Mutational analysis of a minibinder against an archaeal DNA-binding protein

A methionine, flanked by leucines and basic residues on a methionine-rich helical surface, lay at the centre of the site studied here. The target was a DNA-binding protein from Archaea, possibly a single domain of it, and the binder was a helical protein of 85 residues. All structures and binding effects described below were predicted by computation, and none was measured.

Target sequence: MPKWMMGEMRNLRALMMLLKPLLAEPRRSIIKILSEGVKGTNEIYQALQERGLNMPRSTLYYHLSALEDAGIIEMAGYREEGGGAPEKLWKLKVRKIGIDLVTGEVFKE

Starting binder: PSEDEREEERIVRALRPFFTANVRNLVSKAIDYAGDEEFTRKARALERKYLRALREAKDVDELFDIMFEFLDALTAFIKDFERSQ

Predicted complex (target, then binder):
């Protein structure tokens, strides 16, 4: 298989690996929650429960970390938790994902 | 239908044409690469199978599953052709 064909199929597969979890729950709902403004992890947790998306906190931390690593959300500071460890605040970093039709490269806005 | 269901329907409506175009494009490029009449007939049959699956898909998960399966099938098909050369 020629390298240009392997590259094209690899780029499409990478785009699909990025997009599928973003267009499915719970990450779709996390993105919608953060579209409303900066939220703490506990606020996100409660909002997901109200949407019927109950999960262990460790599962929520995994999804937030994955979204951060993908460059979709970013930390926006910390909030005091009444004498405990500070709560991370999150904000949406990008609202749009596209593909450059000439290069096949994914871009984020 | 709920708002979540309406949103999924909009996503499916946007994704189906995009995936359809990619199936057509990749099959056409594979055909040009192989330059072989038997490969062409088989590649077009593969294309028809996956285009039909995309038309019939009802949700986001199905569309993505179809496309991952297509990419694997096309890769295997090209590799089998190369081994036969």
């Amino acid at each position: 298989m020629p390298k240009w064909m392997m590259g094209e199929m690899r780029n499409l597969r990478a785009l699909m690996m990025l997009l599928k979890p973003l267009l499915a729950e719970p990450r779709r709902s996390i993105i919608k929650i953060l579209s409303e403004g900066v939220k703490g992890t506990n606020e996100i947790y409660q909002a997901l429960q109200e949407r019927g998306l109950n999960m262990p906190r460790s599962t929520l931390y995994y999804h937030l970390s994955a979204l951060e690593d993908a460059g979709i959300i970013e930390m926006a500071g910390y909030r005091e938790e009444g004498g405990g460890a500070p709560e991370k605040l999150w904000k949406l970093k990008v609202r749009k994902i596209g593909i450059d039709l000439v290069t096949g490269e994914v871009f984020k806005e | 239908p709920s708002e979540d269901e309406r949103e999924e329907e909009r996503i499916v409506r946007a994704l189906r044409p995009f995936f359809t175009a990619n199936v057509r494009n990749l099959v056409s490029k594979a055909i040009d690469y192989a330059g072989d009449e038997e490969f062409t007939r088989k590649a077009r049959a593969l294309e028809r199978k996956y285009l039909r699956a995309l038309r019939e898909a009802k949700d986001v998960d199905e569309l993505f599953d179809i496309m991952f399966e297509f990419l694997d099938a096309l890769t295997a098909f090209i590799k089998d052709f190369e081994r036969s050369q």

In the starting model, binder helices 1 and 3 formed the interface, with F19, F64, M67, F68 and L71 gathered around that methionine, target M16. Each design was made by mutating the best binder so far, called the template, and was compared with it. Mutations were carried forward only when they improved on the template.

The first design introduced M67R+F68D into helix 3, and the predicted outcome was a large decline in binding. Both original residues had rested against target M16, with F68 also reaching target R13 and M17. The mutant could not be placed on the target with confidence. Two charges were probably ill suited to this largely nonpolar patch, although their effects were not separated.

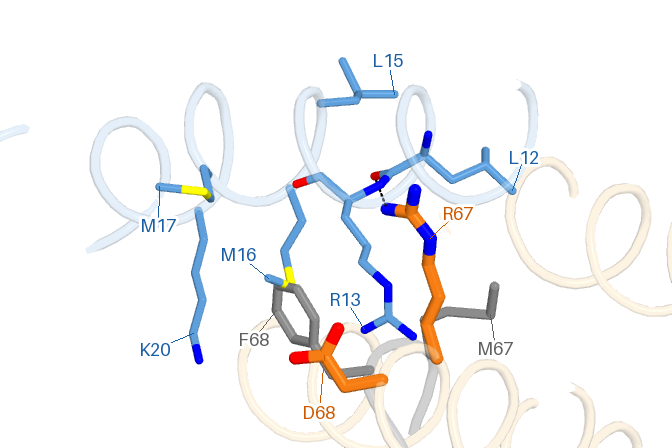
M67R and F68D are shown near target R13, M16 and M17, with old side chains in gray, new ones in orange and target residues in blue. Each close-up shows one of several predicted models, with close polar atoms joined by dashes; the description keeps to bonds found in a majority of the models.

In terms of predicted binding, F18S+F64G was a large step backward. F18 in helix 1 had covered target L12 and L15, whereas serine made no lasting contact. F64 in helix 3 had spanned target M16, L19, K20 and L23, whereas glycine only grazed M16 and K20. Removing two rings presumably left much hydrophobic surface uncovered.

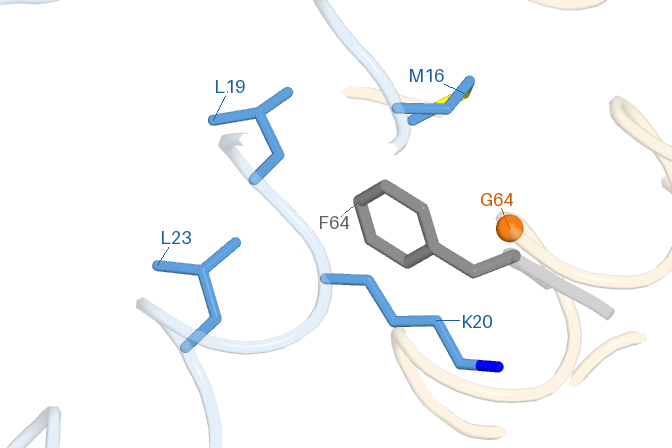
F64G is shown with target M16, L19, K20 and L23.

The modelled interface of F64Q+E82L was worse than the template's. The polar glutamine lay against target K20 alone, while leucine, near the end of helix 3, could not keep the hydrogen bond from E82 to the backbone of target M1. Either loss could have contributed.

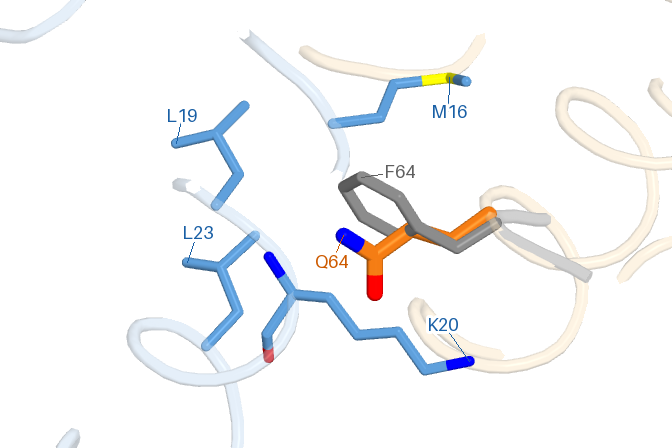
F64Q is shown with target M16, L19, K20 and L23.

For E8D+I78P, predicted affinity stayed about level. Binder position 8 only brushed target R28 with either acid. Proline gave up the contacts of I78 with target M1 and M5, and binder T75 and E82 also released M1. New packing of binder L26 and K29 against target M5 may have compensated.

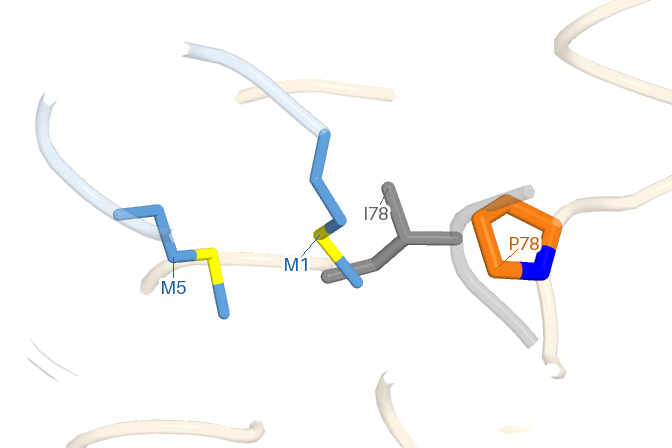
I78P is shown with target M1 and M5.

After L46M+D59N, the binder was expected to hold the target about as tightly as the template did. These positions, in helix 2 and a loop respectively, had no persistent contact with the target before or after mutation.

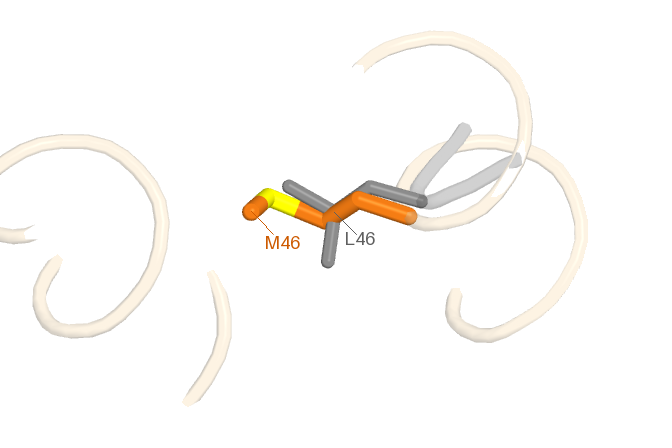
L46M is shown, with no target residue close enough to be drawn.

The binder bearing D61Q was predicted to engage the target more tightly than the template. In helix 3, the aspartate had scarcely reached target K20, whereas glutamine settled against it. The longer side chain plausibly fitted the lysine better despite giving up a complementary charge. This design became the template.

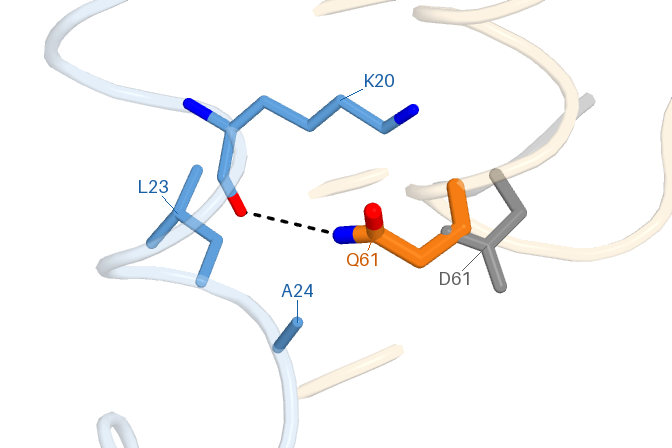
D61Q is shown with target K20, L23 and A24.

The next design introduced F19I+Q61E, and the computed outcome was a decline in binding. Isoleucine in helix 1 lost the contact of F19 with target M16, and glutamate only skimmed target K20. Like aspartate, this acid packed poorly against the lysine, but its effect could not be separated from the loss of the ring.

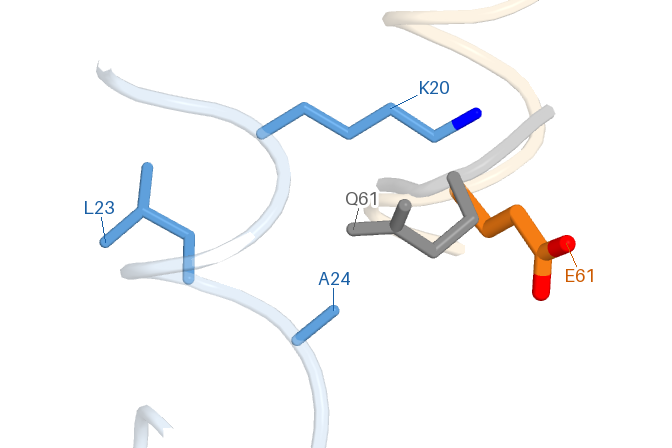
Q61E is shown with target K20, L23 and A24.

For modelled binding, F64Y+E82D was a step backward. Tyrosine formed hydrogen bonds to the target backbone at M16 and K20 but left L19 and L23, and the salt bridges from binder D4 to target K32 and binder D65 to target K20 disappeared. Since D82 preserved the bond to target M1, the added hydroxyl was the likelier, though unproven, cause.

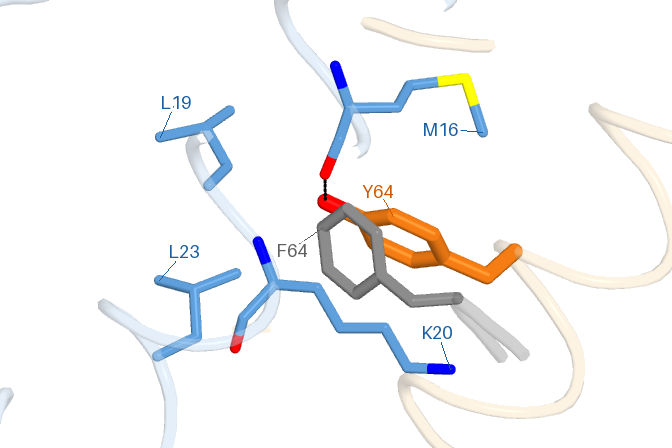
F64Y is shown with target M16, L19, K20 and L23.

The predicted interface of Y33W was about as good as the template's. Y33 in helix 1 touched target M1 and P2 in the template, and tryptophan kept only P2. A larger ring apparently offered nothing at this edge of the site.

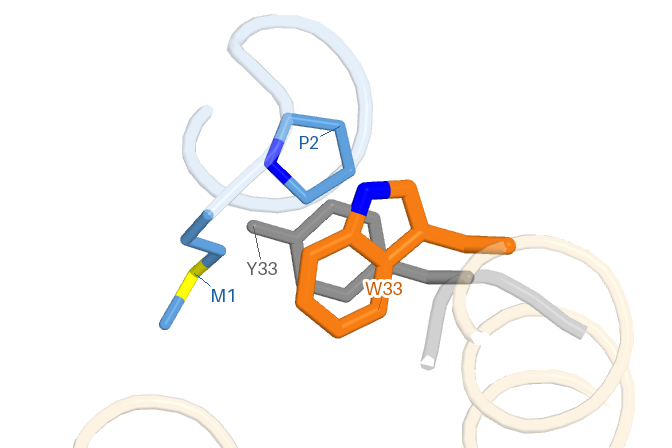
Y33W is shown with target M1 and P2.

For F68H, computed affinity fell. Phenylalanine had contacted target R13, M16 and M17, but histidine retained only M16, from which binder L71 also withdrew. This single mutation suggested that a smaller, more polar ring covered the methionines and the arginine's aliphatic stem less well.

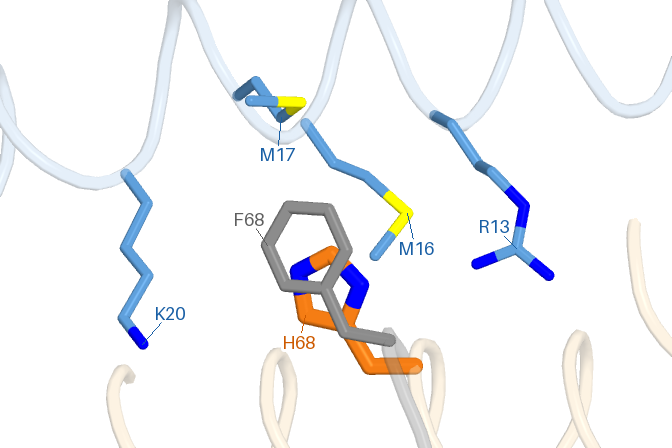
F68H is shown with target R13, M16, M17 and K20.

After N22V+D72W, the binder was predicted to hold the target more loosely. Valine in helix 1 still met target L12, as asparagine had, but tryptophan in helix 3 gave up the salt bridge to target R13 without finding a stable partner. Binder F18 and L26 also lost packing, and D4 its salt bridge, so the cost may have been distributed.

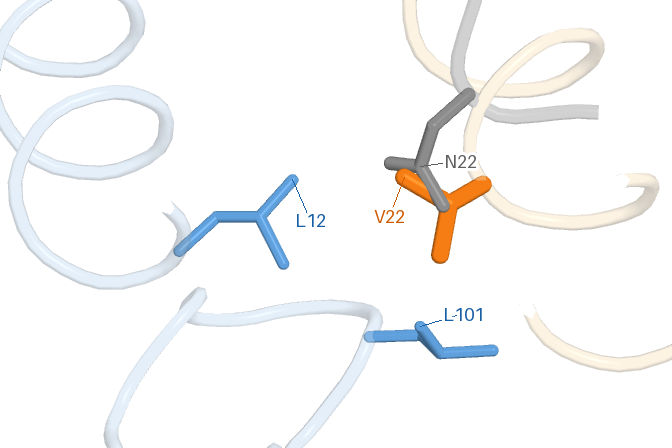
N22V is shown with target L12 and L101.

The binder bearing E7K was expected to engage the target less tightly. The salt bridges from binder E7 and neighbouring D4 to target K32 both vanished, and the new lysine hardly touched target R28 and K32. This basic patch probably favored an acidic start to helix 1.

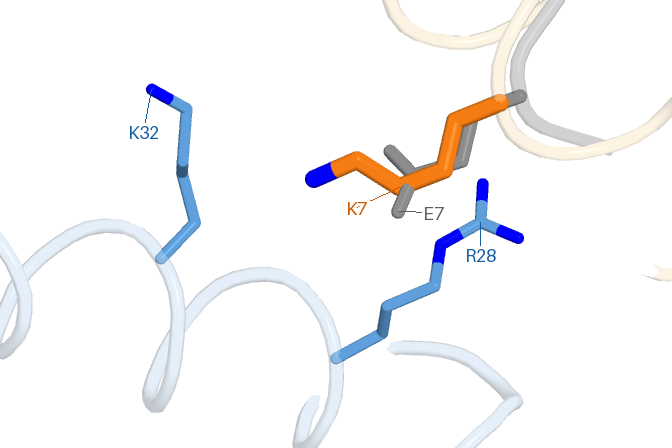
E7K is shown with target R28 and K32.

Another design introduced Y33E+F64L, with essentially no predicted change in binding. Glutamate kept target P2 but not M1, and leucine kept target M16 and K20 but not L19 or L23. Binder Q61 gained hydrogen bonds to target K20 and the backbone of L23, possibly offsetting those losses.

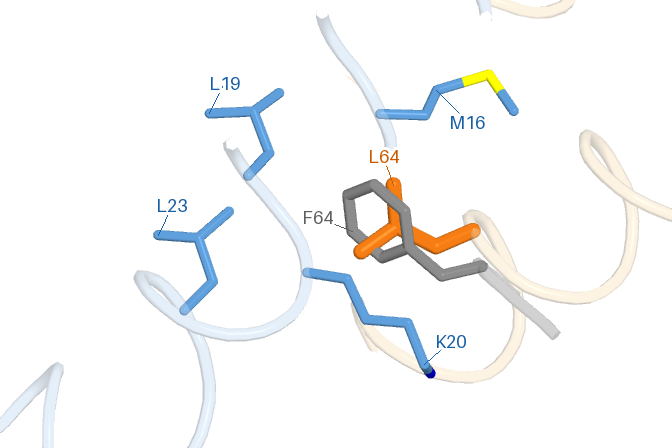
F64L is shown with target M16, L19, K20 and L23.

In predicted binding, F64L alone was neither a gain nor a loss. Leucine made the same contacts as before, and binder Q61 the same new hydrogen bonds. An aromatic ring therefore seemed dispensable at position 64, and Y33E appeared to have mattered little.

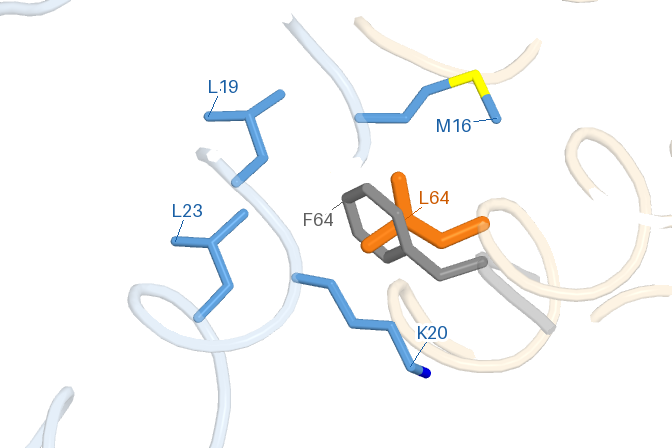
F64L is shown on its own with target M16, L19, K20 and L23.

The computed interface of E7K+F64Q was far worse than the template's. Lysine replaced a salt bridge with a like charge beside target K32. Glutamine exchanged the ring's packing for a hydrogen bond to the backbone of target M16, and binder D65 lost its bridge to target K20. The decline exceeded that of E7K alone, suggesting an added cost from the polar residue at 64.

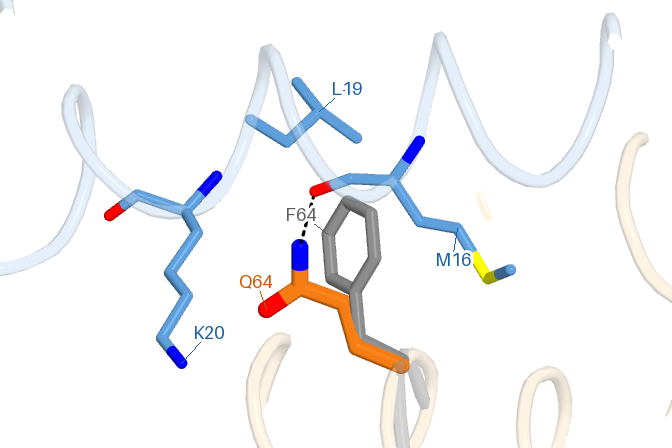
F64Q is shown with target M16, L19 and K20, with the old binder laid onto the new pose.

For N22P+N25S, predicted affinity fell. Proline weakened the contact of position 22 with target L12, and serine lost a marginal one with target E8. Binder I11 and F18 also parted from target L23 and L12, respectively. Proline, lacking a backbone amide hydrogen, may have distorted helix 1, although it was not tested alone.

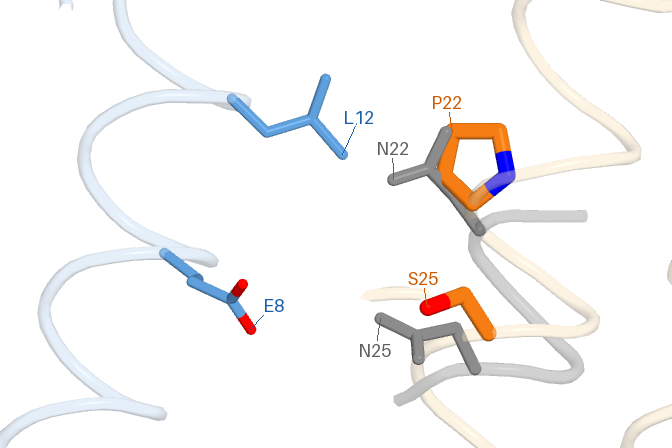
N22P and N25S are shown with target E8 and L12.

After F64M, the modelled binder held the target about as tightly as the template did. Methionine preserved packing against target M16, L19 and K20, though not L23. Like leucine, it appeared to supply enough nonpolar bulk to replace the ring.

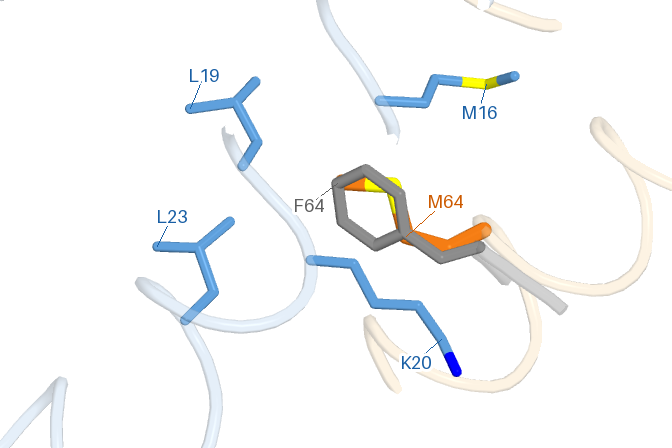
F64M is shown with target M16, L19, K20 and L23.

The binder bearing V60S+K79N, both in helix 3, was predicted to engage the target more tightly and became the template. Serine only grazed target L23, against which valine had packed, and position 79 had no regular target contact in either form. Binder Q61 gained a hydrogen bond to target K20, which may have helped, but the mutated residues' own contacts did not explain the gain.

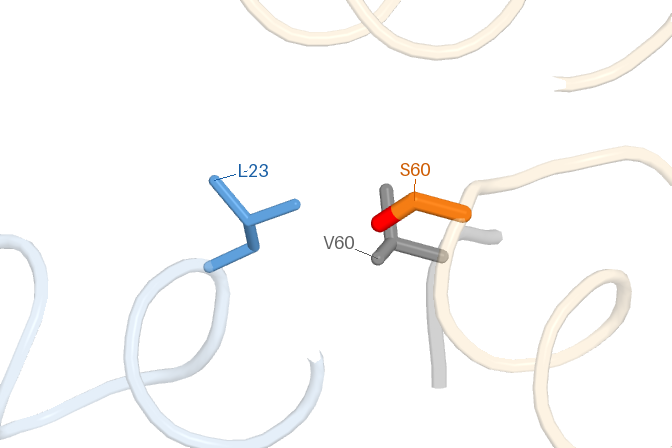
V60S is shown with target L23.

This design, carrying V60S+D61Q+K79N, was the best overall, with a confidently modelled interface and far better predicted binding than the start.

Final binder: PSEDEREEERIVRALRPFFTANVRNLVSKAIDYAGDEEFTRKARALERKYLRALREAKDSQELFDIMFEFLDALTAFINDFERSQ

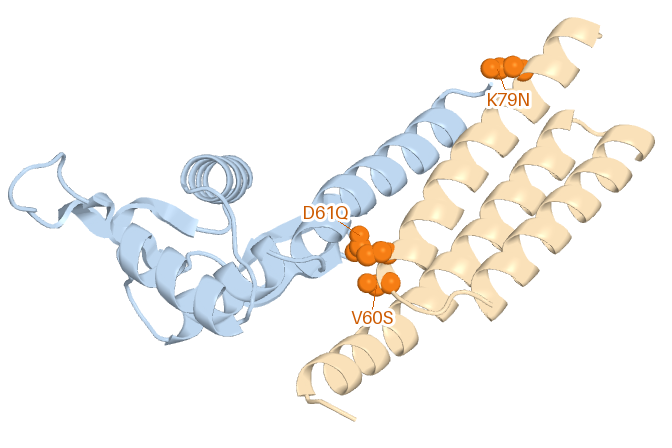
The whole final complex is shown with the target in pale blue, the binder in pale orange and side chains that differ from the start as orange spheres.

Taken together, the predictions favored a hydrophobic centre, with binder F18, F19, F64, M67, F68 and L71 covering the target helix around L12 and M16. Position 68 preferred phenylalanine to histidine. Position 64 accepted phenylalanine, leucine or methionine, whereas designs with glycine, glutamine or tyrosine there fared worse, always alongside a second mutation. The case for keeping F18, F19 and M67 likewise rested on paired mutations.

Around this centre, the predictions favored acids at binder positions 4 and 7 facing target K32, glutamine at 61 against target K20, and S60 with N79 as a pair. Less directly, they supported retaining the bridges from binder D65 and D72 to target K20 and R13. Binder positions 8, 33, 46, 59 and 78 tolerated the substitutions tried. The changes to avoid, on this computed evidence, were charge or lost bulk over the central methionine, a positive residue opposite target K32, and probably proline in the middle of helix 1.